Reading an Interface Through Its Variants: A Minibinder Against a Bacterial Toxin

The surface considered here is a compact patch on a bacterial toxin, mostly helical, where greasy and aromatic side chains sit among a few acidic and polar ones. The binder is a 75-residue minibinder, and the residues discussed lie in its first two helices and the loop before them. Every effect on binding described below comes from a structure prediction model; none has been measured in a laboratory.

Target sequence: MKTVLFAPEALNDLDDIWLHIAQDSLFRTDRFIDELRGLCEEKLVLFPKMGGARGYLAEGVLAFPHGSYLIYYRVRQAAVEIIRVMHGSVDVENALP
Starting binder sequence: MPAQVLRNIVGNVDDFLKQDHPLDDYQMMKRIVKKLVKLIDASPDRNDPEYKRLRAKFLKQIEELEAEVEKLKAQ

Predicted structure:
Amino acid sequence: MKTVLFAPEALNDLDDIWLHIAQDSLFRTDRFIDELRGLCEEKLVLFPKMGGARGYLAEGVLAFPHGSYLIYYRVRQAAVEIIRVMHGSVDVENALP
Amino acid sequence: MPAQVLRNIVGNVDDFLKQDHPLDDYQMMKRIVKKLVKLIDASPDRNDPEYKRLRAKFLKQIEELEAEVEKLKAQ
């Protein structure tokens, strides 16, 4: 069973999303982030290849939607590495390392 | 993190404090505002005067939330 590892940039993305939602609904923002983490820890760990390939962004990158956001990740030998989490309207081509 | 986002949240917490809530809502809001302070402290902008001012406002709001929690626990 693989573990989930959040890159530092992905953790910052989660904090930014938390803050963005908190402007309008302080109580719902925690729930949304918990749902997103649960998706990563349950579904992406169990079915790591279910995301759509985004090899044009970087080698081995997959993307999986959650609400209006896309979870960008890579499957490693021992882990699913969450690279970024970005709103679907964001041009991620300029945001990935 | 943008200061405008933090300013908006300060206002939302002020609005929350103008109304009565159940104990659990005050405790949840306190946890949320404490997270905001931690996010500021981890930010490269933490020493910027505007961020210091926003942090101080959040700390004052935490004190107010704690007072409401203690008031309701005494009932």

On the target, the patch comprises D15, W18, L19, H20, A22, Q23 and D30 in helices, with L26 and F27 in loops. W18, L19, A22, L26 and F27 offer nonpolar surface, D15 and D30 carry negative charge, and H20 and Q23 can hydrogen bond. The starting binder is the first parent. The model cannot place it on the target with confidence, so its own contacts cannot be described. Each variant is compared with the current parent, which changes only when a variant is predicted to improve on it.

1. The first variant carries I32Y and L39A, both in the binder's second helix. Together they are expected to reduce affinity. The model finds no reliable placement for parent or variant, so no contact explains the drop. One edit puts a polar hydroxyl and a ring where there was an aliphatic chain, and the other removes most of a leucine; loss of nonpolar character may contribute, but the pair cannot be separated. The parent stays.

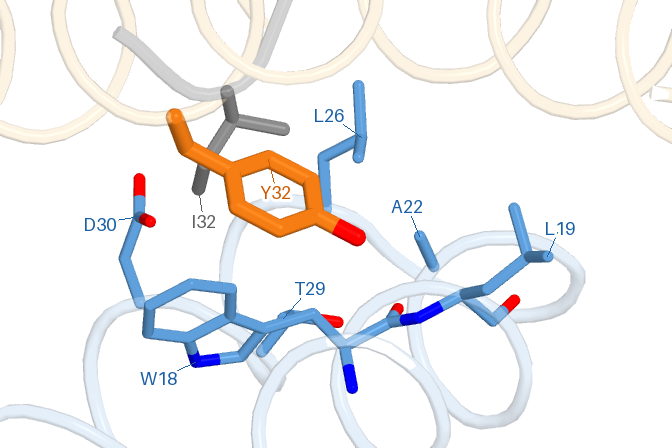
Binder edit I32Y, old side chain gray and new one orange, with target residues W18, L19, A22, L26, T29 and D30 in blue; the old binder is laid onto the new pose. These views use one predicted model apiece and draw its polar contacts as dashes; the text counts only contacts that most of the models share.

2. The next variant combines I9V in the first helix with D25W in the second. It is expected to reduce affinity, and the parent is kept. Neither design docks in a trustworthy way, so the contacts are silent. I9V is a mild trim of an aliphatic side chain, whereas D25W replaces a small acid with a large aromatic. The second is the more drastic change, but nothing here shows which edit does the harm.

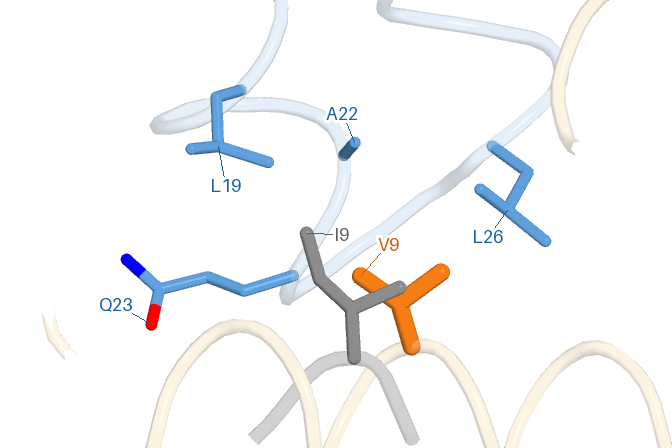
Binder edit I9V, with target residues L19, A22, Q23 and L26.

3. V13L in the first helix and K35R in the second are tried together, and they are expected to leave affinity about where it was. The parent therefore remains. Unlike the parent, this variant has contacts to read: L13 rests against the target's L26, while R35 forms salt bridges with the target's D15 and D30 and lies along W18. Arginine keeps lysine's positive charge, which suits the acidic pair, and that may be why the exchange is tolerated.

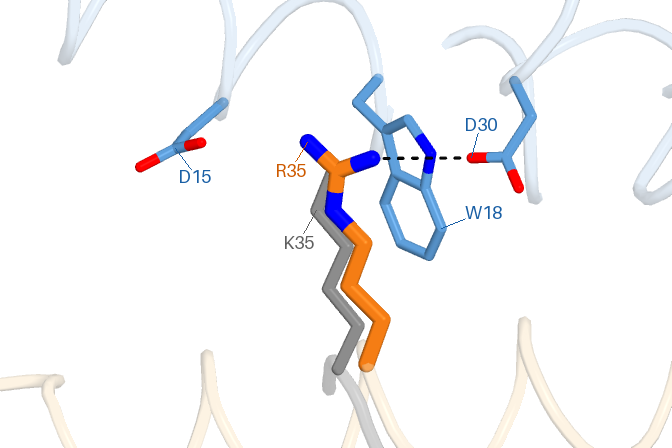
Binder edit K35R, with target residues D15, W18 and D30.

4. This variant pairs K30R with I32H, both in the second helix. Affinity is expected to fall, and the edits are dropped. No dependable docking emerges before or after, so the contacts cannot account for the result. K30R conserves charge, while I32H swaps an aliphatic side chain for a polar ring. The latter is the larger chemical change and a plausible cause, though the pairing leaves this unproven.

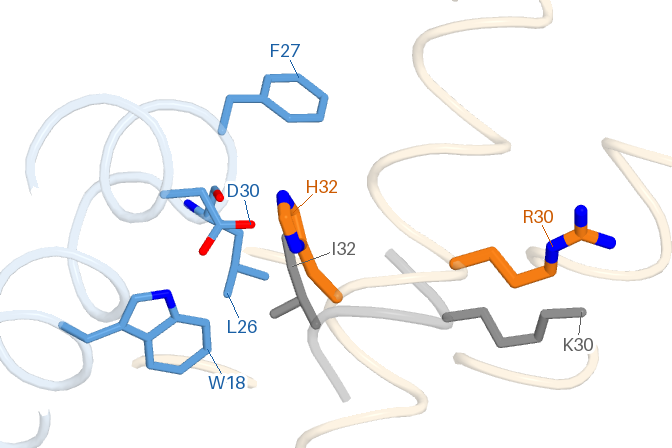
Binder edits I32H and K30R, with target residues W18, L26, F27 and D30.

5. M1V, in the loop that opens the binder, joins V13L in the first helix. The predicted affinity is essentially unchanged, so the parent stands. In the variant V1 touches the target's L19 and L13 meets L26; the parent offers no reliable contacts for comparison. Both edits exchange one nonpolar side chain for another, which probably explains why little is expected to change.

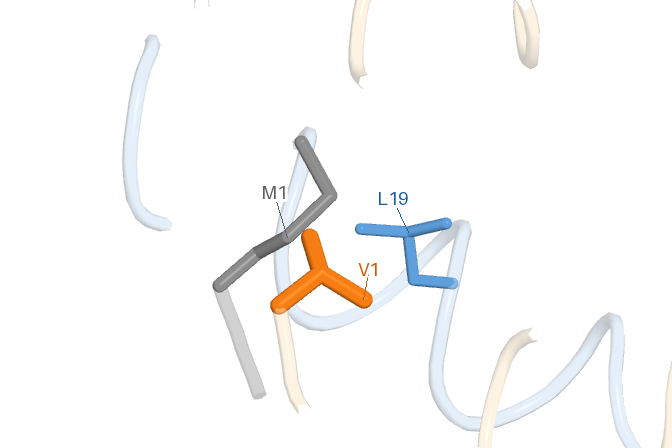
Binder edit M1V, with target residue L19.

6. Two first-helix edits, V5K and I9N, come next. The combination is expected to reduce affinity and is not kept. The model gives no firm placement for either design. Both edits replace aliphatic side chains with polar ones, one of them charged, and a surface rich in nonpolar residues may offer these little in return. Which of the two matters more is not resolved.

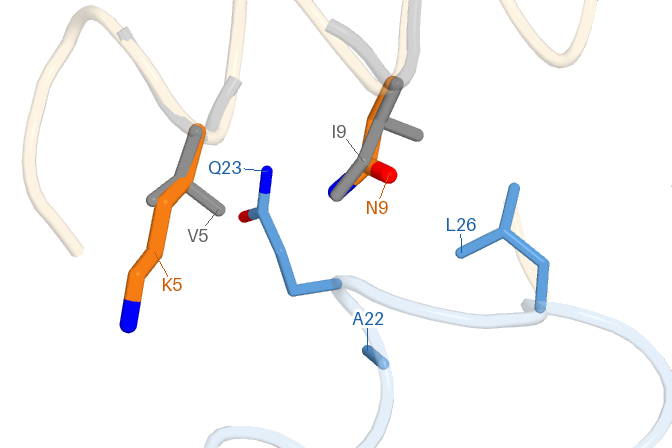
Binder edits I9N and V5K, with target residues A22, Q23 and L26; the old binder is laid onto the new pose.

7. V5N is tried alone, again in the first helix. It is expected to neither enhance nor reduce affinity noticeably, and the parent is retained. The binding arrangement remains uncertain on both sides of the comparison, so there is no contact to credit or blame. As a single edit, however, it does suggest that a neutral polar side chain at position 5 is tolerable.

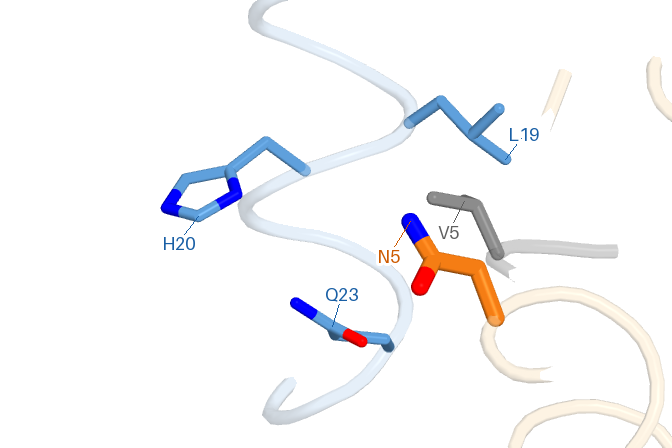
Binder edit V5N, with target residues L19, H20 and Q23.

8. N12H in the first helix is combined with M29F in the second. This variant is expected to reduce affinity, and the parent carries on unchanged. Once more neither design settles into a credible pose. Both edits introduce rings in place of more flexible or smaller side chains, and the added bulk may be hard to accommodate, but the contacts cannot confirm it.

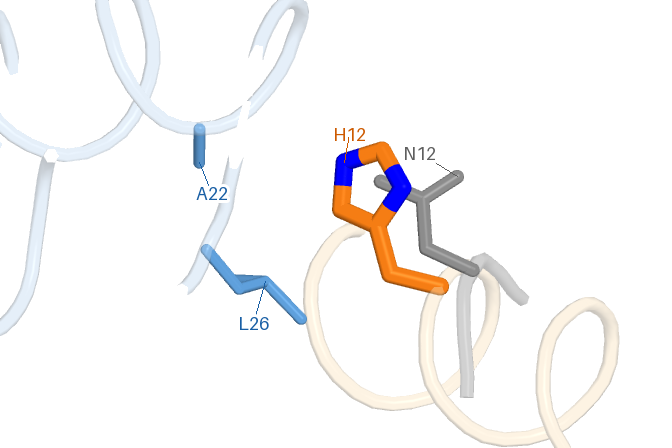
Binder edit N12H, with target residues A22 and L26; the old binder is laid onto the new pose.

9. M29L and L39I, both in the second helix, are expected to hold affinity roughly level. Neither is carried forward. In the variant L29 sits against the target's L26 and F27, and I39 against W18 and L19, whereas the parent's contacts remain unknown. Aliphatic side chains of similar size are being exchanged, which fits both the nonpolar neighbors and the flat prediction.

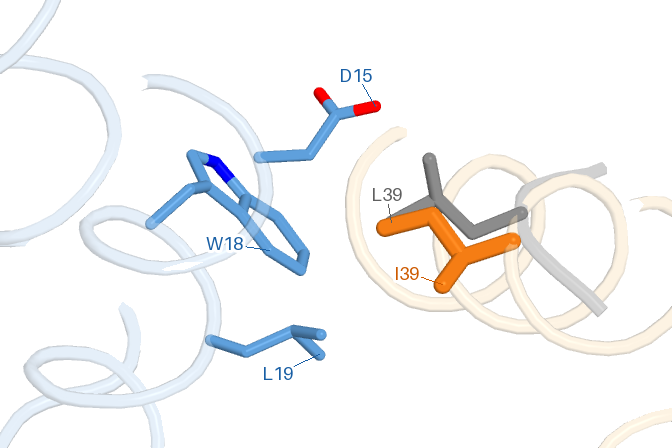
Binder edit L39I, with target residues D15, W18 and L19.

10. I32E and K35L, also in the second helix, make up the following variant. It is expected to reduce affinity, and the parent persists. No contacts can be trusted in either design. The edits add a negative charge and delete a positive one, a poor direction for a binder facing the target's acidic D15 and D30. That is a likely reason, not a demonstrated one.

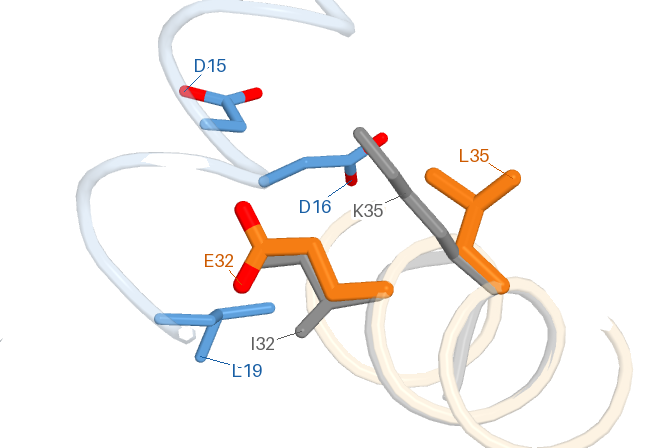
Binder edits I32E and K35L, with target residues D15, D16 and L19; the old binder is laid onto the new pose.

11. N12A in the first helix is paired with M29V in the second. The pair is expected to enhance affinity greatly, and both edits are carried into a new parent. Where the old parent had no clear placement, A12 now lies against the target's L26, and V29 against L26 and F27. Compact nonpolar side chains plausibly suit these nonpolar neighbors, but the gain belongs to the pair, as neither edit is tested alone.

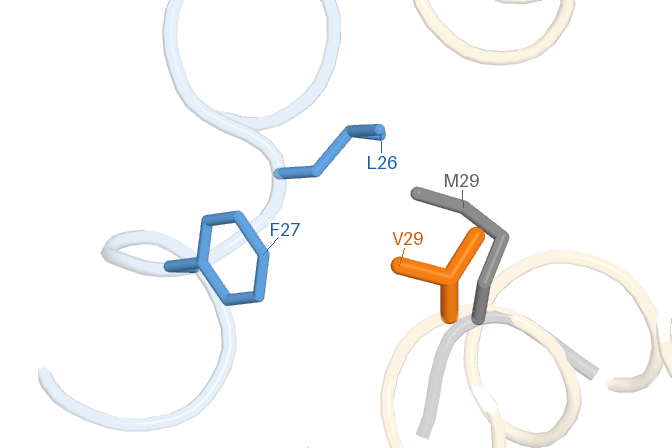
Binder edit M29V, with target residues L26 and F27.

12. With N12A and M29V in the parent, M1L in the opening loop and V5Y in the first helix are added. Affinity is expected to stay about the same, and the parent is kept. M1 had rested on the target's L19, which L1 only grazes. V5 had touched L19 and Q23; Y5 keeps both and adds H20, including a hydrogen bond. Elsewhere K35 gains a salt bridge with D15, while L39 loses its contact with L19. These gains and losses may simply offset one another.

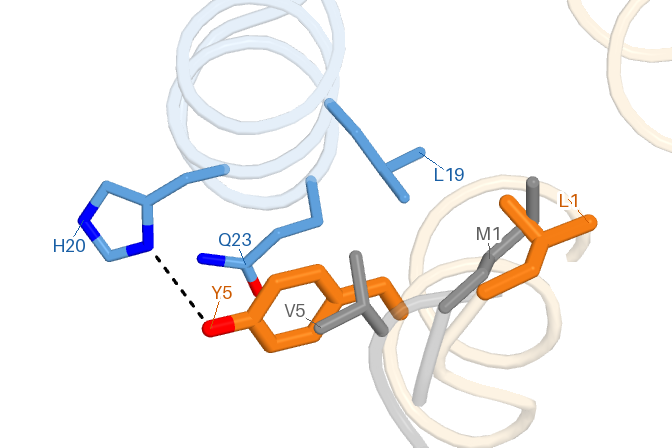
Binder edits V5Y and M1L, with target residues L19, H20 and Q23.

13. A12G in the first helix and L36K in the second are then tried together. They are expected to reduce affinity severely, and the parent is unchanged. In the parent A12 lies against the target's L26 and L36 against W18; in the variant the confident placement itself is gone. One edit removes a small nonpolar group and the other sets a charge where a greasy side chain met an aromatic. Either loss could matter, and the pair does not tell them apart.

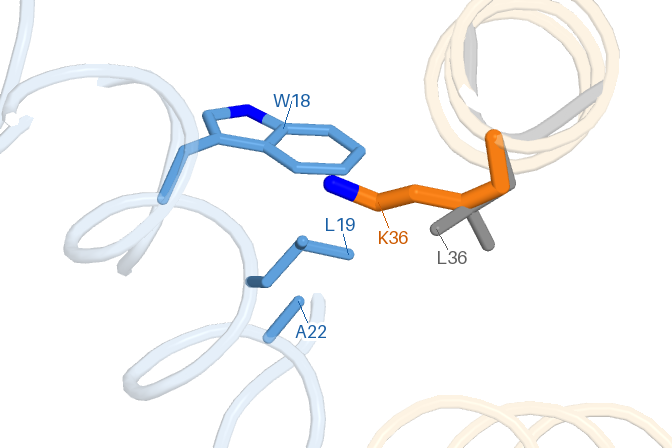
Binder edit L36K, with target residues W18, L19 and A22; the variant is laid onto the earlier design's pose.

14. M28Q and K34D, both in the second helix, are the next edits. They are expected to enhance affinity, and both enter the parent. M28 had rested against the target's F27; Q28 keeps that contact and adds a hydrogen bond to D30. Position 34 makes no lasting contact with the target before or after. The new polar partner for D30 is a reasonable explanation, though any share owed to K34D remains unknown.

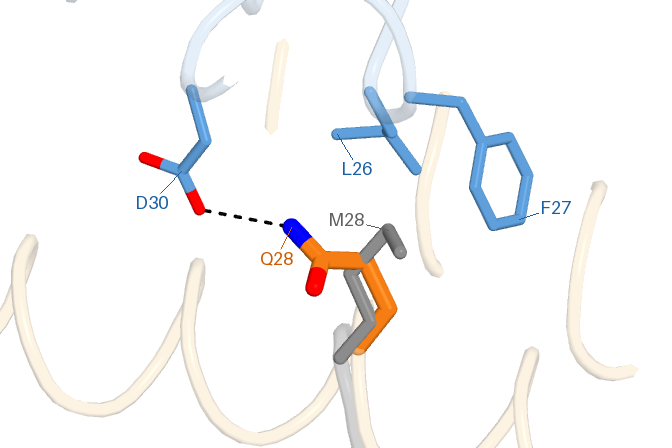
Binder edit M28Q, with target residues L26, F27 and D30.

15. L36V is made by itself in the second helix. It is expected to enhance affinity, and it joins the parent. L36 had met the target's W18; V36 still does and also reaches L19. Elsewhere the binder's N8 comes to rest against Q23. Because the edit stands alone, the predicted gain can be assigned to it, perhaps because the smaller nonpolar side chain fits better beside W18 and L19.

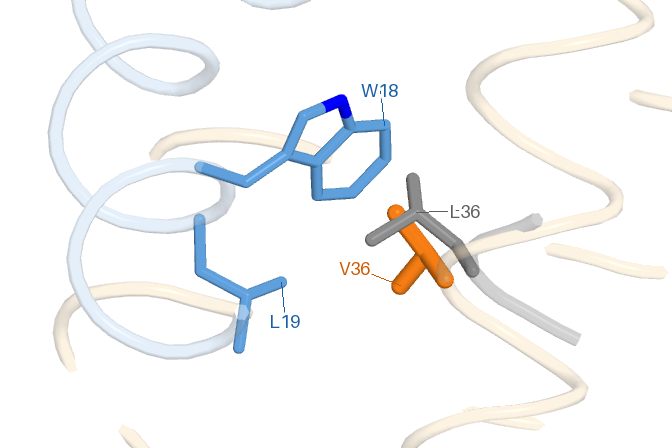
Binder edit L36V, with target residues W18 and L19.

16. A12V in the first helix and L39R in the second are introduced together. Affinity is expected to drop sharply, so the parent is retained. V12 still touches the target's L26. R39 keeps L39's contacts with W18 and L19 and turns its contact with D15 into a salt bridge, while K35 gains another with D30. On contacts alone this should look favorable, so they do not explain the result.

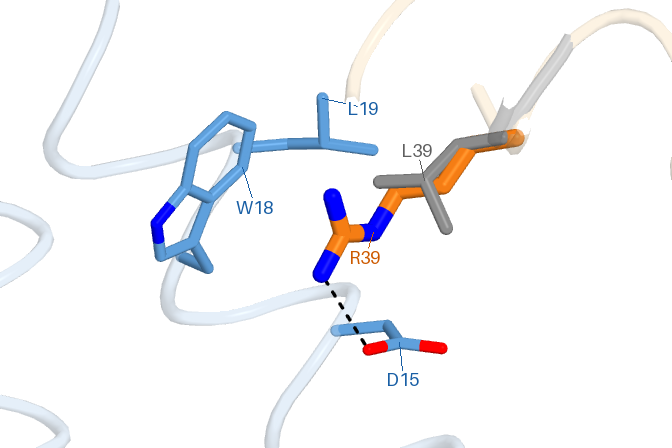
Binder edit L39R, with target residues D15, W18 and L19.

The best design is therefore the parent left standing, which differs from the starting binder by N12A, M28Q, M29V, K34D and L36V. It is predicted to bind far more strongly than the start, through a confidently modelled interface.

Final binder sequence: MPAQVLRNIVGAVDDFLKQDHPLDDYQQVKRIVDKVVKLIDASPDRNDPEYKRLRAKFLKQIEELEAEVEKLKAQ

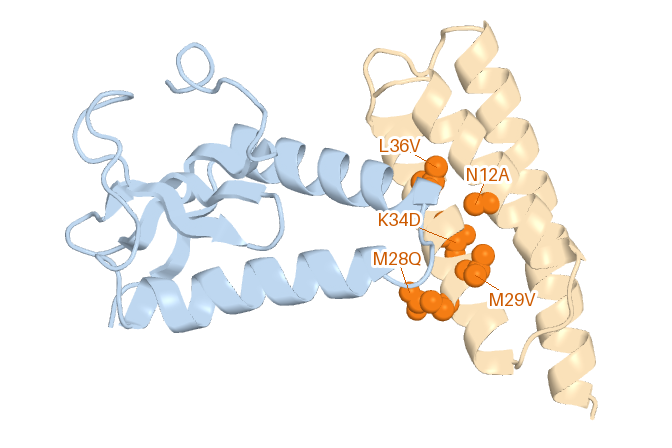
The whole final complex, target pale blue and binder pale orange, with the side chains that differ from the start shown as orange spheres.

What this target wants, as far as the predictions favor anything, is a mostly nonpolar face from two helices. In the second helix, V29, I32, V36 and L39 cover the target's W18, L19, L26 and F27. Valine at 36 has the clearest support, from a single edit; lysine there appears only in a much weaker pair. Position 32 is best left as isoleucine, since tyrosine, histidine and glutamate all occur in weaker variants, though always with a partner edit. Position 39 seems to accept leucine or isoleucine, while alanine and arginine accompany losses.

In the first helix, A12 and V13 meet L26, and I9 meets A22 and Q23. Alanine at 12 arrives with the largest gain, and glycine, valine and histidine there all appear in losing pairs, so a small nonpolar side chain is the cautious choice. Positions 1, 5 and 13 look more forgiving, although lysine at 5 occurs in a weaker pair.

Around the nonpolar core, polar groups help when they have a partner: Q28 with D30 is the best example, with K34D's share unresolved. A positive charge at 35 suits the acidic D15 and D30, yet extra salt bridges do not guarantee a gain. The edits to avoid are charges in place of the greasy contacts and bulky rings at 12, 25, 29 or 32, with the reminder that most of these warnings rest on paired edits.